Mutating a minibinder against a bacterial Tudor domain protein

The target was a bacterial hypervirulence associated protein TUDOR domain-containing protein, possibly a single domain of it. Its binding site comprised several strands and their adjoining loops, with a mixture of aromatic, aliphatic and charged side chains.

Target sequence: MTEKHEPFSKGDRVAWNWGEGTGEATVVDTHTEDICLNIKGTDVKRRATPEDPAYTLRQDDGDRVLKSGSELTLIKKGDGK

Starting binder, 71 residues: EERIKISKNLWVTIRRRPDYTEIIITIKKSPSNEVELTFRKGKNVEDLIEALRDQGLSEEEIQKVIKAANL

The two are predicted to dock like this:
Amino acid sequence: MTEKHEPFSKGDRVAWNWGEGTGEATVVDTHTEDICLNIKGTDVKRRATPEDPAYTLRQDDGDRVLKSGSELTLIKKGDGK
Amino acid sequence: EERIKISKNLWVTIRRRPDYTEIIITIKKSPSNEVELTFRKGKNVEDLIEALRDQGLSEEEIQKVIKAANL
């Protein structure tokens, strides 16, 4: 059991490890600089660095979520396609 | 500009602009992990609620945000 996570890549299946409830999603984009996205009509702003990247995730229902890698856990490595 | 502390990790800021009011929700998940959501008052509140839920807020925390922002 590693205590570190490899950087996440597009296609990876991840779950969050902060807050209430459980959720899973697929990584669709990686951000290594500060990022602001409009998600469901709300602007979501997050700091990001190469050492602490943020990720745009897509849930099964098609909704996007913006999360820090530090709050994600790898479920399954993607194909890379 | 009015800033309201909901909990140790959660703030609501009400920013009044000439033509609209912004509601800014700040969630400090760790010292280095902070997310900021900006919602324009008058937009669909259910979309904000879903966005807050997606960030890991409990239903209780979400309701406190809605009450604090007078939504």
């Amino acid at each position: 059991m590693t205590e570190k996570h490899e950087p996440f890549s597009k296609g990876d299946r991840v779950a969050w490890n902060w807050g209430e409830g459980t959720g899973e999603a697929t990584v669709v984009d990686t951000h290594t600089e500060d990022i602001c996205l409009n998600i469901k009509g709300t602007d979501v702003k997050r700091r990001a660095t190469p050492e602490d990247p943020a990720y745009t995730l897509r849930q099964d229902d098609g909704d996007r979520v913006l999360k820090s890698g530090s709050e994600l856990t790898l479920i399954k490595k993607g194909d890379g396609k | 500009e009015e800033r309201i502390k909901i909990s140790k990790n959660l703030w609501v800021t009400i920013r009044r602009r000439p033509d609209y009011t912004e509601i800014i929700i700040t969630i400090k998940k760790s010292p280095s992990n902070e997310v900021e959501l900006t919602f324009r008052k008058g937009k669909n509140v259910e979309d904000l609620i879903e966005a807050l839920r997606d960030q890991g807020l409990s239903e209780e925390e979400i309701q406190k945000v809605i009450k604090a922002a007078n939504l």

All structures and binding outcomes described here were computed, and none was measured.

At the start, Glu36 and Thr38 in the binder's fourth strand made backbone hydrogen bonds with target Lys45 and Asp43. Binder Ile27 and Lys29 lay against target Trp18, and Asp54 in the binder's first helix formed a salt bridge with target Lys40. Each step mutated the best design so far, the incumbent, and was judged against it.

The first step modeled E50W, which appeared to impair binding severely. Glu50, in the binder's first helix, had only grazed target Lys40, whereas tryptophan rested on target Ile39, Lys40 and Asp63. However, contacts with target Trp18, Glu20 and Leu66 were lost elsewhere, suggesting that making room for the ring shifted the binder.

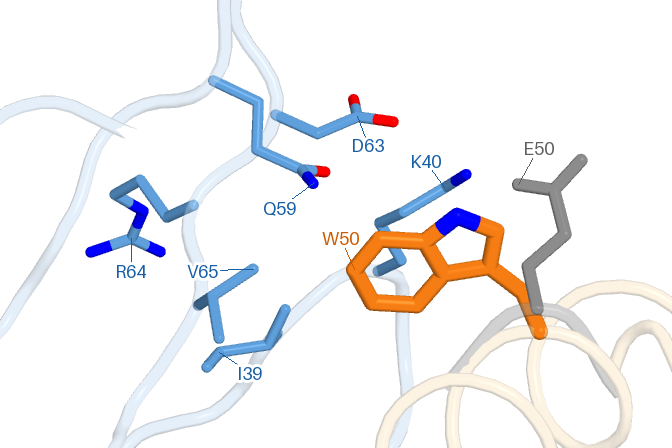
E50W near target Ile39, Lys40 and Asp63, with the old side chain gray, the new one orange and target residues blue. Each close-up shows one of several predicted models, with close polar atoms joined by dashes; the discussion ignores those that don't recur across predictions.

Predicted affinity for the N9Y+K29P+E36D variant went up. In the binder's loops, Tyr9 reached target Trp18, where asparagine had made no lasting contact. Pro29 stayed against that ring, giving up the lysine's backbone hydrogen bond to it and a salt bridge with target Glu71, but also removing a positive charge near target Lys67. Binder Asp36 preserved the strand pairing, while binder Asn33 and Glu34 gained polar contacts with target Glu71 and Arg47. No single mutation could be credited, and all three passed into the new incumbent.

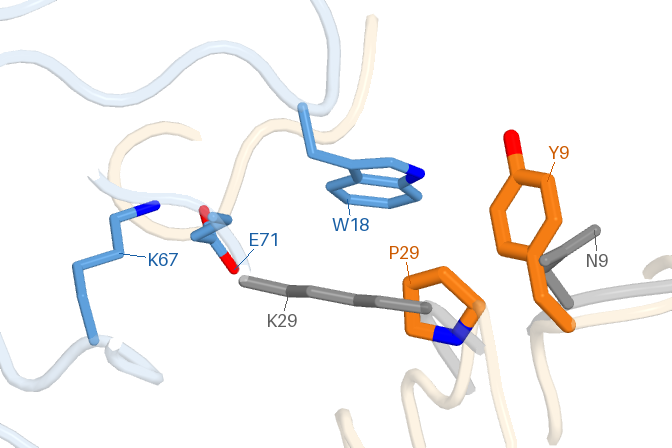
K29P and N9Y with target Trp18, Lys67 and Glu71.

Q63R was expected to leave binding about as it was. Neither side chain at this position in the binder's second helix steadily engaged the target, and the mutation was not kept.

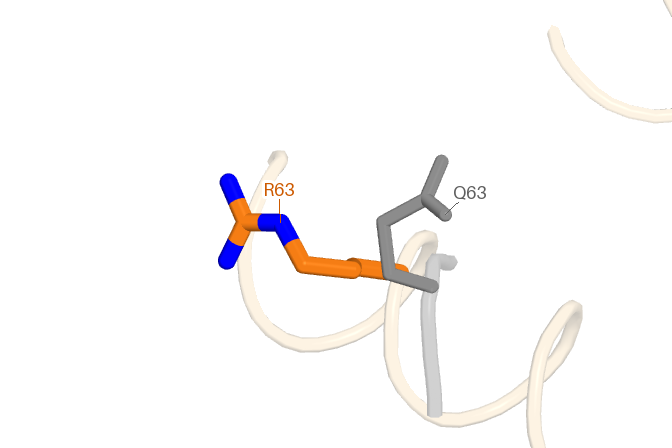
Q63R, with no target residue near enough to draw.

The next step modeled N33L, and it appeared to weaken binding. Asn33, in the binder's fourth strand, had hydrogen bonded to target Arg46 and Glu71. Leucine, similar in size but lacking a polar group, merely brushed this patch, so the missing bonds probably explained the loss.

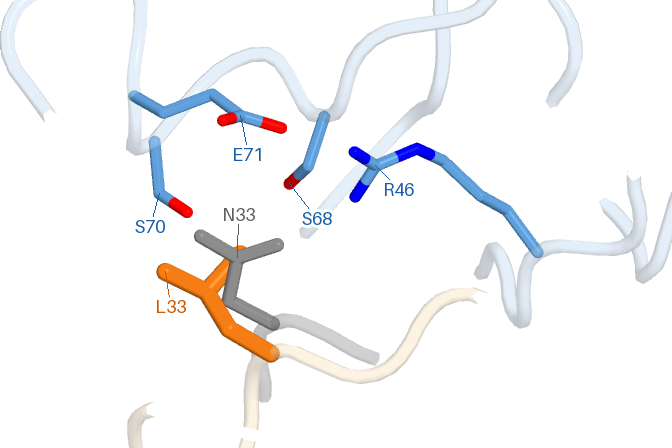
N33L with target Arg46, Ser68, Ser70 and Glu71.

Predicted affinity for the N33T variant fell sharply. Although polar, threonine also failed to bond with target Arg46 and Glu71. Its shorter, branched side chain presumably could not reproduce the reach and geometry of the amide.

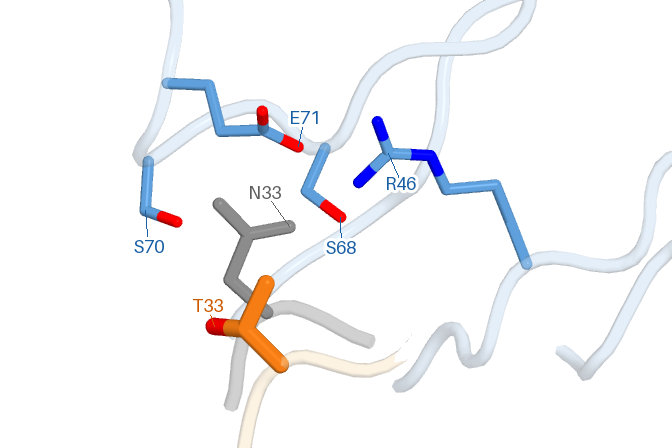
N33T with target Arg46, Ser68, Ser70 and Glu71.

S32N+D36F+Q55S was expected to weaken binding greatly. In the incumbent, binder loop residue Ser32 had hydrogen bonded to target Asp52, strand residue Asp36 to target Lys45, and helix residue Gln55 to target Arg46 and the Leu66 backbone. The variant could not be placed reliably on the target, so its contacts offered no explanation.

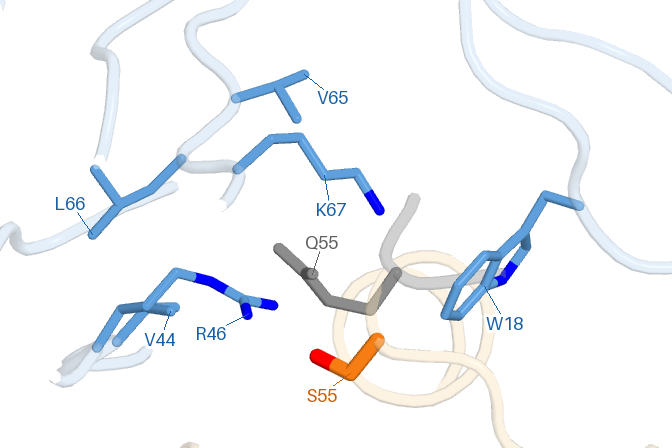
Q55S with target Arg46, Leu66 and their neighbors.

When L37T was modeled, binding appeared to suffer badly. Leu37, in the middle of the binder's paired strand, had rested on target Thr42 and Val44. With threonine, no dependable binding arrangement emerged, perhaps because the smaller, more polar side chain gave the pairing too little hydrophobic support.

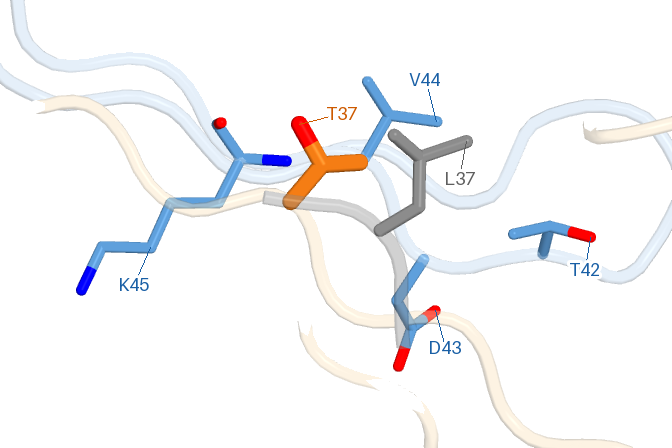
L37T, overlaid on the earlier design's pose, with target Thr42 through Lys45.

Predicted affinity for L48H+Q55D+G56K dropped steeply. In the binder's first helix, His48 turned a glancing contact with target Thr42 into a hydrogen bond, and Asp55 traded the glutamine's hydrogen bonds for salt bridges with target Arg46 and Lys67. In the following loop, Lys56 lost the glycine's backbone bond to target Glu20 and settled on target Trp18, which parted from binder Tyr9, Ile27 and Pro29. The new polar contacts apparently could not repay these losses.

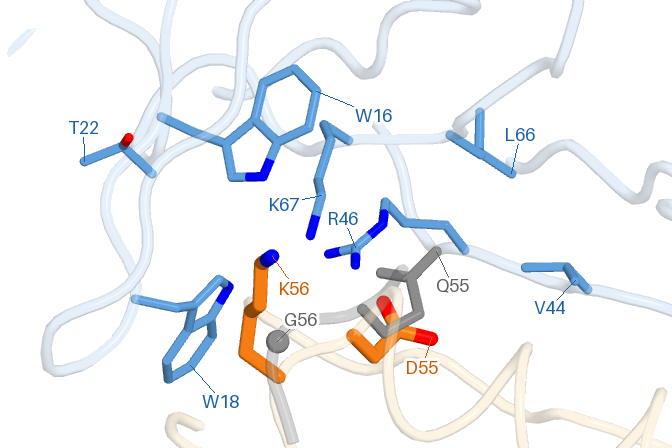
Q55D and G56K with target Trp18, Arg46 and Lys67.

A51V was expected to improve binding. Ala51, in the binder's first helix, had touched target Thr42, while valine lay against target Ile39 and Lys40. Its two extra methyl groups plausibly filled space beside the isoleucine and the lysine's hydrocarbon stem. Binder Asn33 and Asp54 also gained packing against target Glu71 and Val65, although binder Leu37 drew away from target Thr42. This variant became the incumbent.

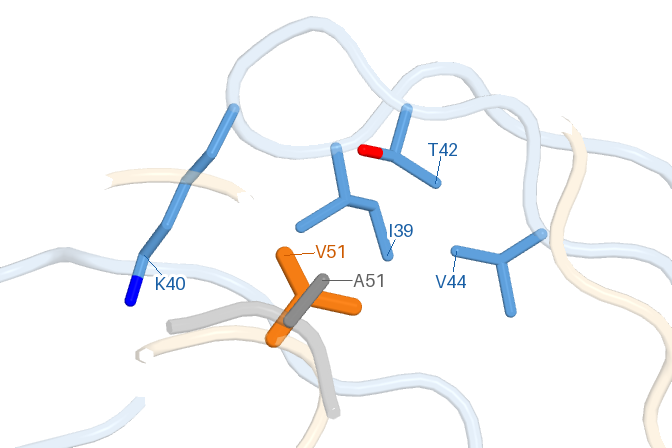
A51V with target Ile39, Lys40, Thr42 and Val44.

Modeling L37M indicated impaired binding. Binder Leu37 now contacted only target Val44, and methionine reached target Thr42 as well, while binder Asn33 lost its packing on target Glu71. The wider reach brought no net benefit, possibly because a flexible methionine costs more to hold in place.

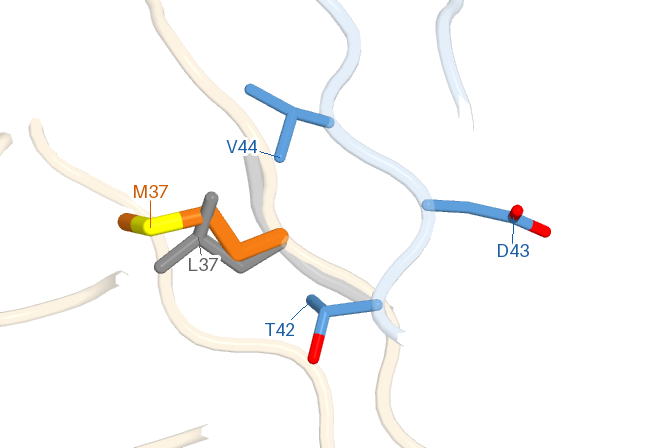
L37M with target Thr42, Asp43 and Val44.

Predicted affinity for the D36Q variant went down. The backbone bond to target Lys45 survived, so the contacts did not explain the result. A negative charge may have been useful beside this basic stretch of the target.

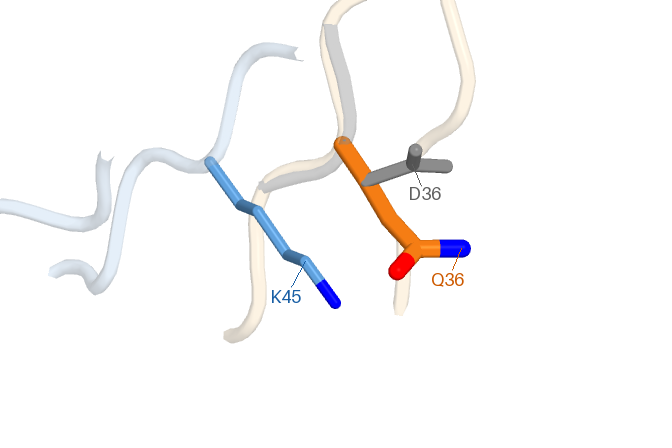
D36Q with target Lys45.

N33F was expected to weaken binding. Phenylalanine leaned on target Trp18 and Glu71 but could not make the asparagine's hydrogen bonds to target Arg46 and Glu71. As with leucine and threonine, losing those bonds was the likely cost.

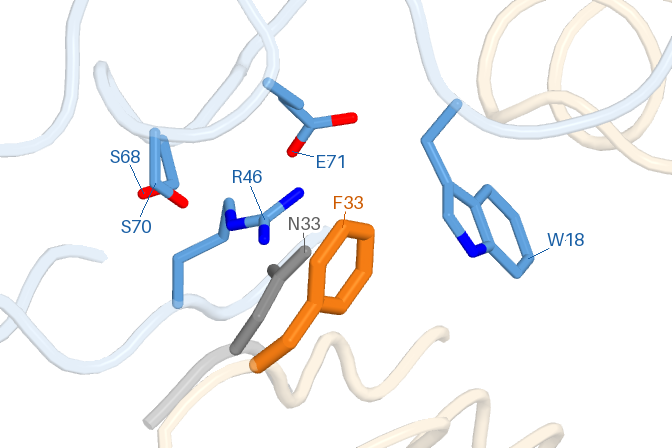
N33F with target Trp18, Arg46 and Glu71.

The following step modeled V51W, which appeared to damage binding heavily. Valine had fitted against target Ile39 and Lys40, but the tryptophan variant had no trustworthy position on the target. Taken with A51V, this suggested room for a modest hydrophobic group but not for a double ring.

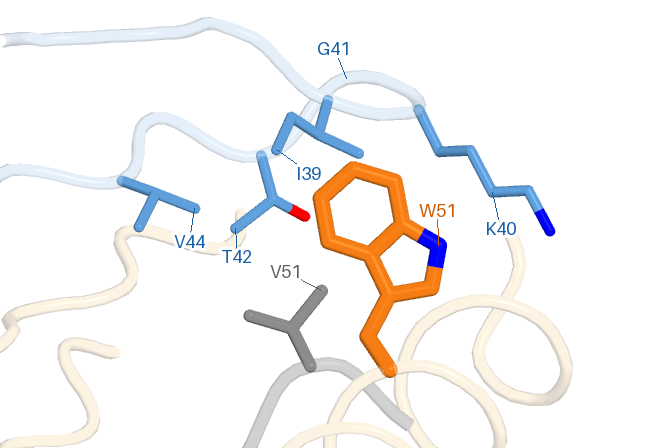
V51W with target Ile39, Lys40 and Thr42.

Predicted affinity for the L57D variant declined. Binder loop residue Leu57 had only skimmed target Glu20, and aspartate made no lasting contact. The adjacent binder Gly56 lost its backbone bond to target Glu20, so leucine may have served by keeping the loop in shape.

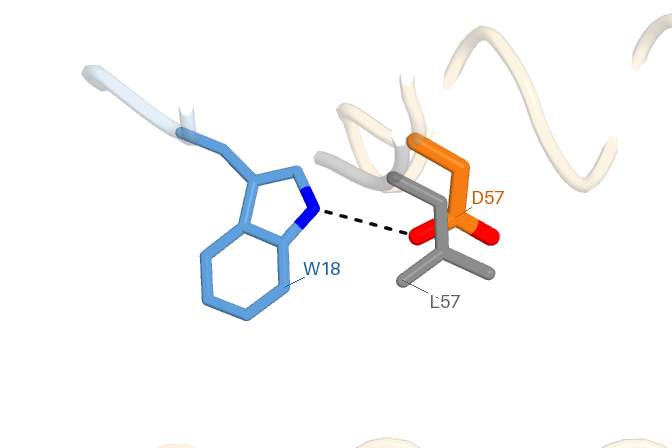
L57D with target Trp18.

Y9L+V35Y+E50Q was expected to weaken binding substantially. Binder Leu9 lost the tyrosine's contact with target Trp18, and neutral Gln50 lost the salt bridge to target Lys40 that glutamate made in the incumbent. In the binder's fourth strand, Tyr35 lay on target Arg46 as valine had. Binder Asp54 and Gln55 also lost bonds to target Lys40, Lys67 and Arg46, leaving several possible causes.

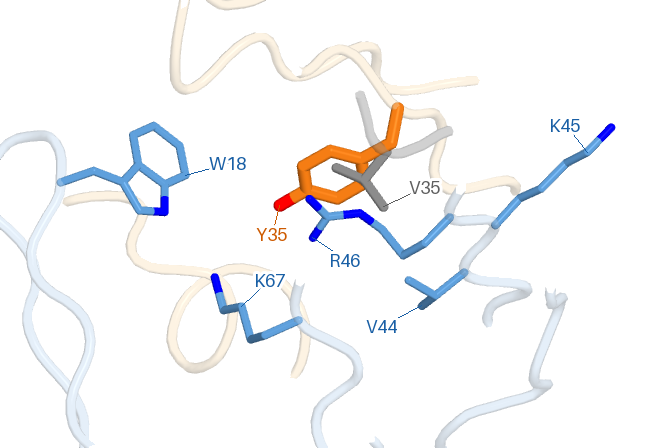
V35Y with target Trp18, Arg46 and their neighbors.

When L37F was modeled, it appeared to impair binding. Phenylalanine added target Thr42 to the leucine's Val44 contact, but backbone bonds from binder Asp54 to target Lys67 and from binder Gly56 to target Glu20 disappeared. Smaller, more flexible and bulkier replacements had now all fared worse, implying that leucine's particular shape suited the site.

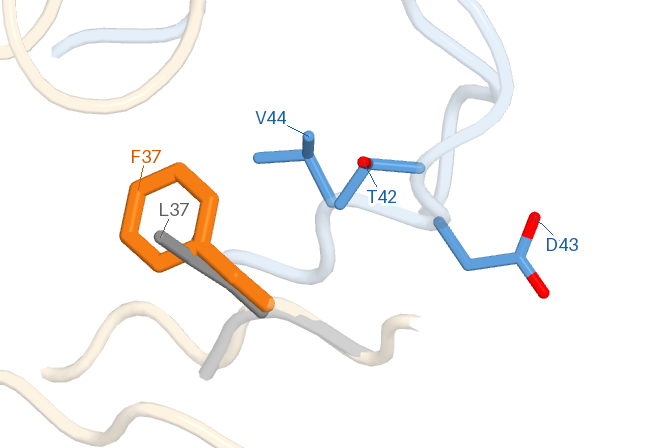
L37F with target Thr42, Asp43 and Val44.

Predicted affinity for the G56L variant fell a long way. Leucine met target Asn17 and Trp18, but target Glu20 lost both its backbone bond with the glycine and its contact with binder Ser58. Having no side chain, glycine probably let the two loops approach closely.

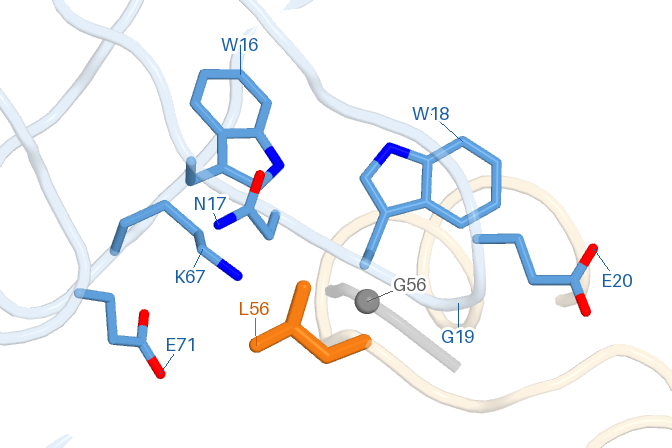
G56L with target Asn17, Trp18 and Glu20.

Y9N+E50D+N70G was expected to make binding much weaker. Restoring asparagine at binder position 9 removed its contact with target Trp18, and binder Asn33 let go of target Glu71. Binder Asp50 retained the salt bridge to target Lys40, while loop position 70 had no steady contact before or after. Loss of the tyrosine was a plausible cause, though it was not tested alone.

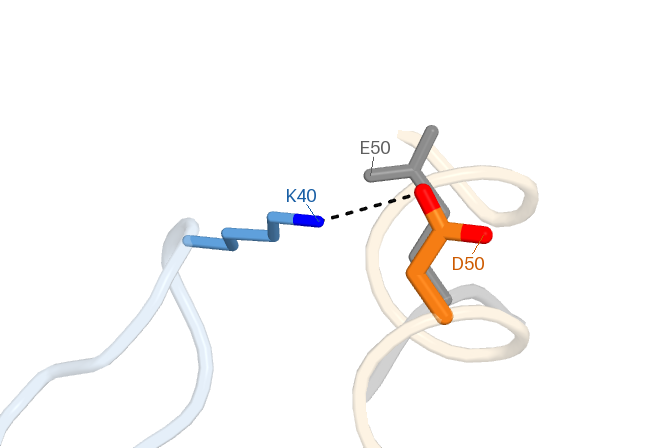
E50D with target Lys40.

Modeling T38H+D54Q+G56F pointed to severely impaired binding. Binder His38 kept the backbone bond to target Asp43 and added contact with Lys45, but binder Gln54 lost the salt bridge to target Lys40 and a backbone bond to Trp16. Binder Phe56 spread across target Trp16, Asn17, Trp18, Lys67 and Glu71, abandoning Glu20. As in the step containing G56K, binder Tyr9, Ile27 and Pro29 all left target Trp18, suggesting that a large residue at binder position 56 displaced them.

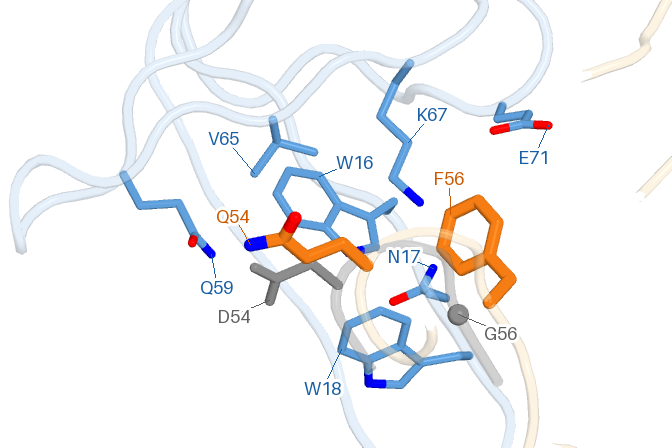
D54Q and G56F with target Trp16, Trp18, Val65 and Lys67.

The best design overall carried N9Y+K29P+E36D+A51V. It was predicted to bind far better than the starting binder, and its interface was modeled with confidence.

Final sequence: EERIKISKYLWVTIRRRPDYTEIIITIKPSPSNEVDLTFRKGKNVEDLIEVLRDQGLSEEEIQKVIKAANL

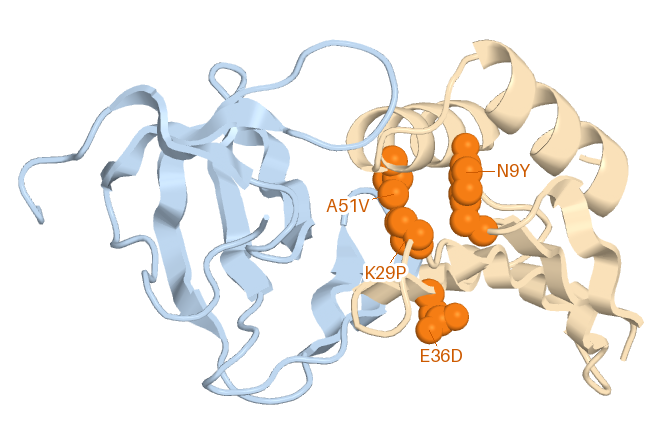
The final complex, with the target pale blue, the binder pale orange and side chains that differ from the start as orange spheres.

Against this target, the predictions favored a binder strand paired through positions 36 and 38 with target Lys45 and Asp43, carrying aspartate rather than glutamine at 36 and leucine at 37 against target Val44. They favored binder Tyr9, Ile27 and Pro29 around target Trp18, although that evidence came from combined mutations, and a compact hydrophobic valine at binder position 51 against target Ile39 and Lys40. The preferred polar contacts ran from binder Asn33 to target Arg46 and Glu71, from Gln55 to target Arg46 and Leu66, and from acidic positions 50 and 54 to target Lys40. Glycine at binder position 56, with leucine beside it, maintained the backbone bond to target Glu20.

The predictions disfavored tryptophan at binder positions 50 and 51, large side chains at 56, aspartate at 57, and every replacement tried for Asn33 or Leu37. More generally, they weighed against gaining local contact at the expense of hydrogen bonds and packing elsewhere in the interface.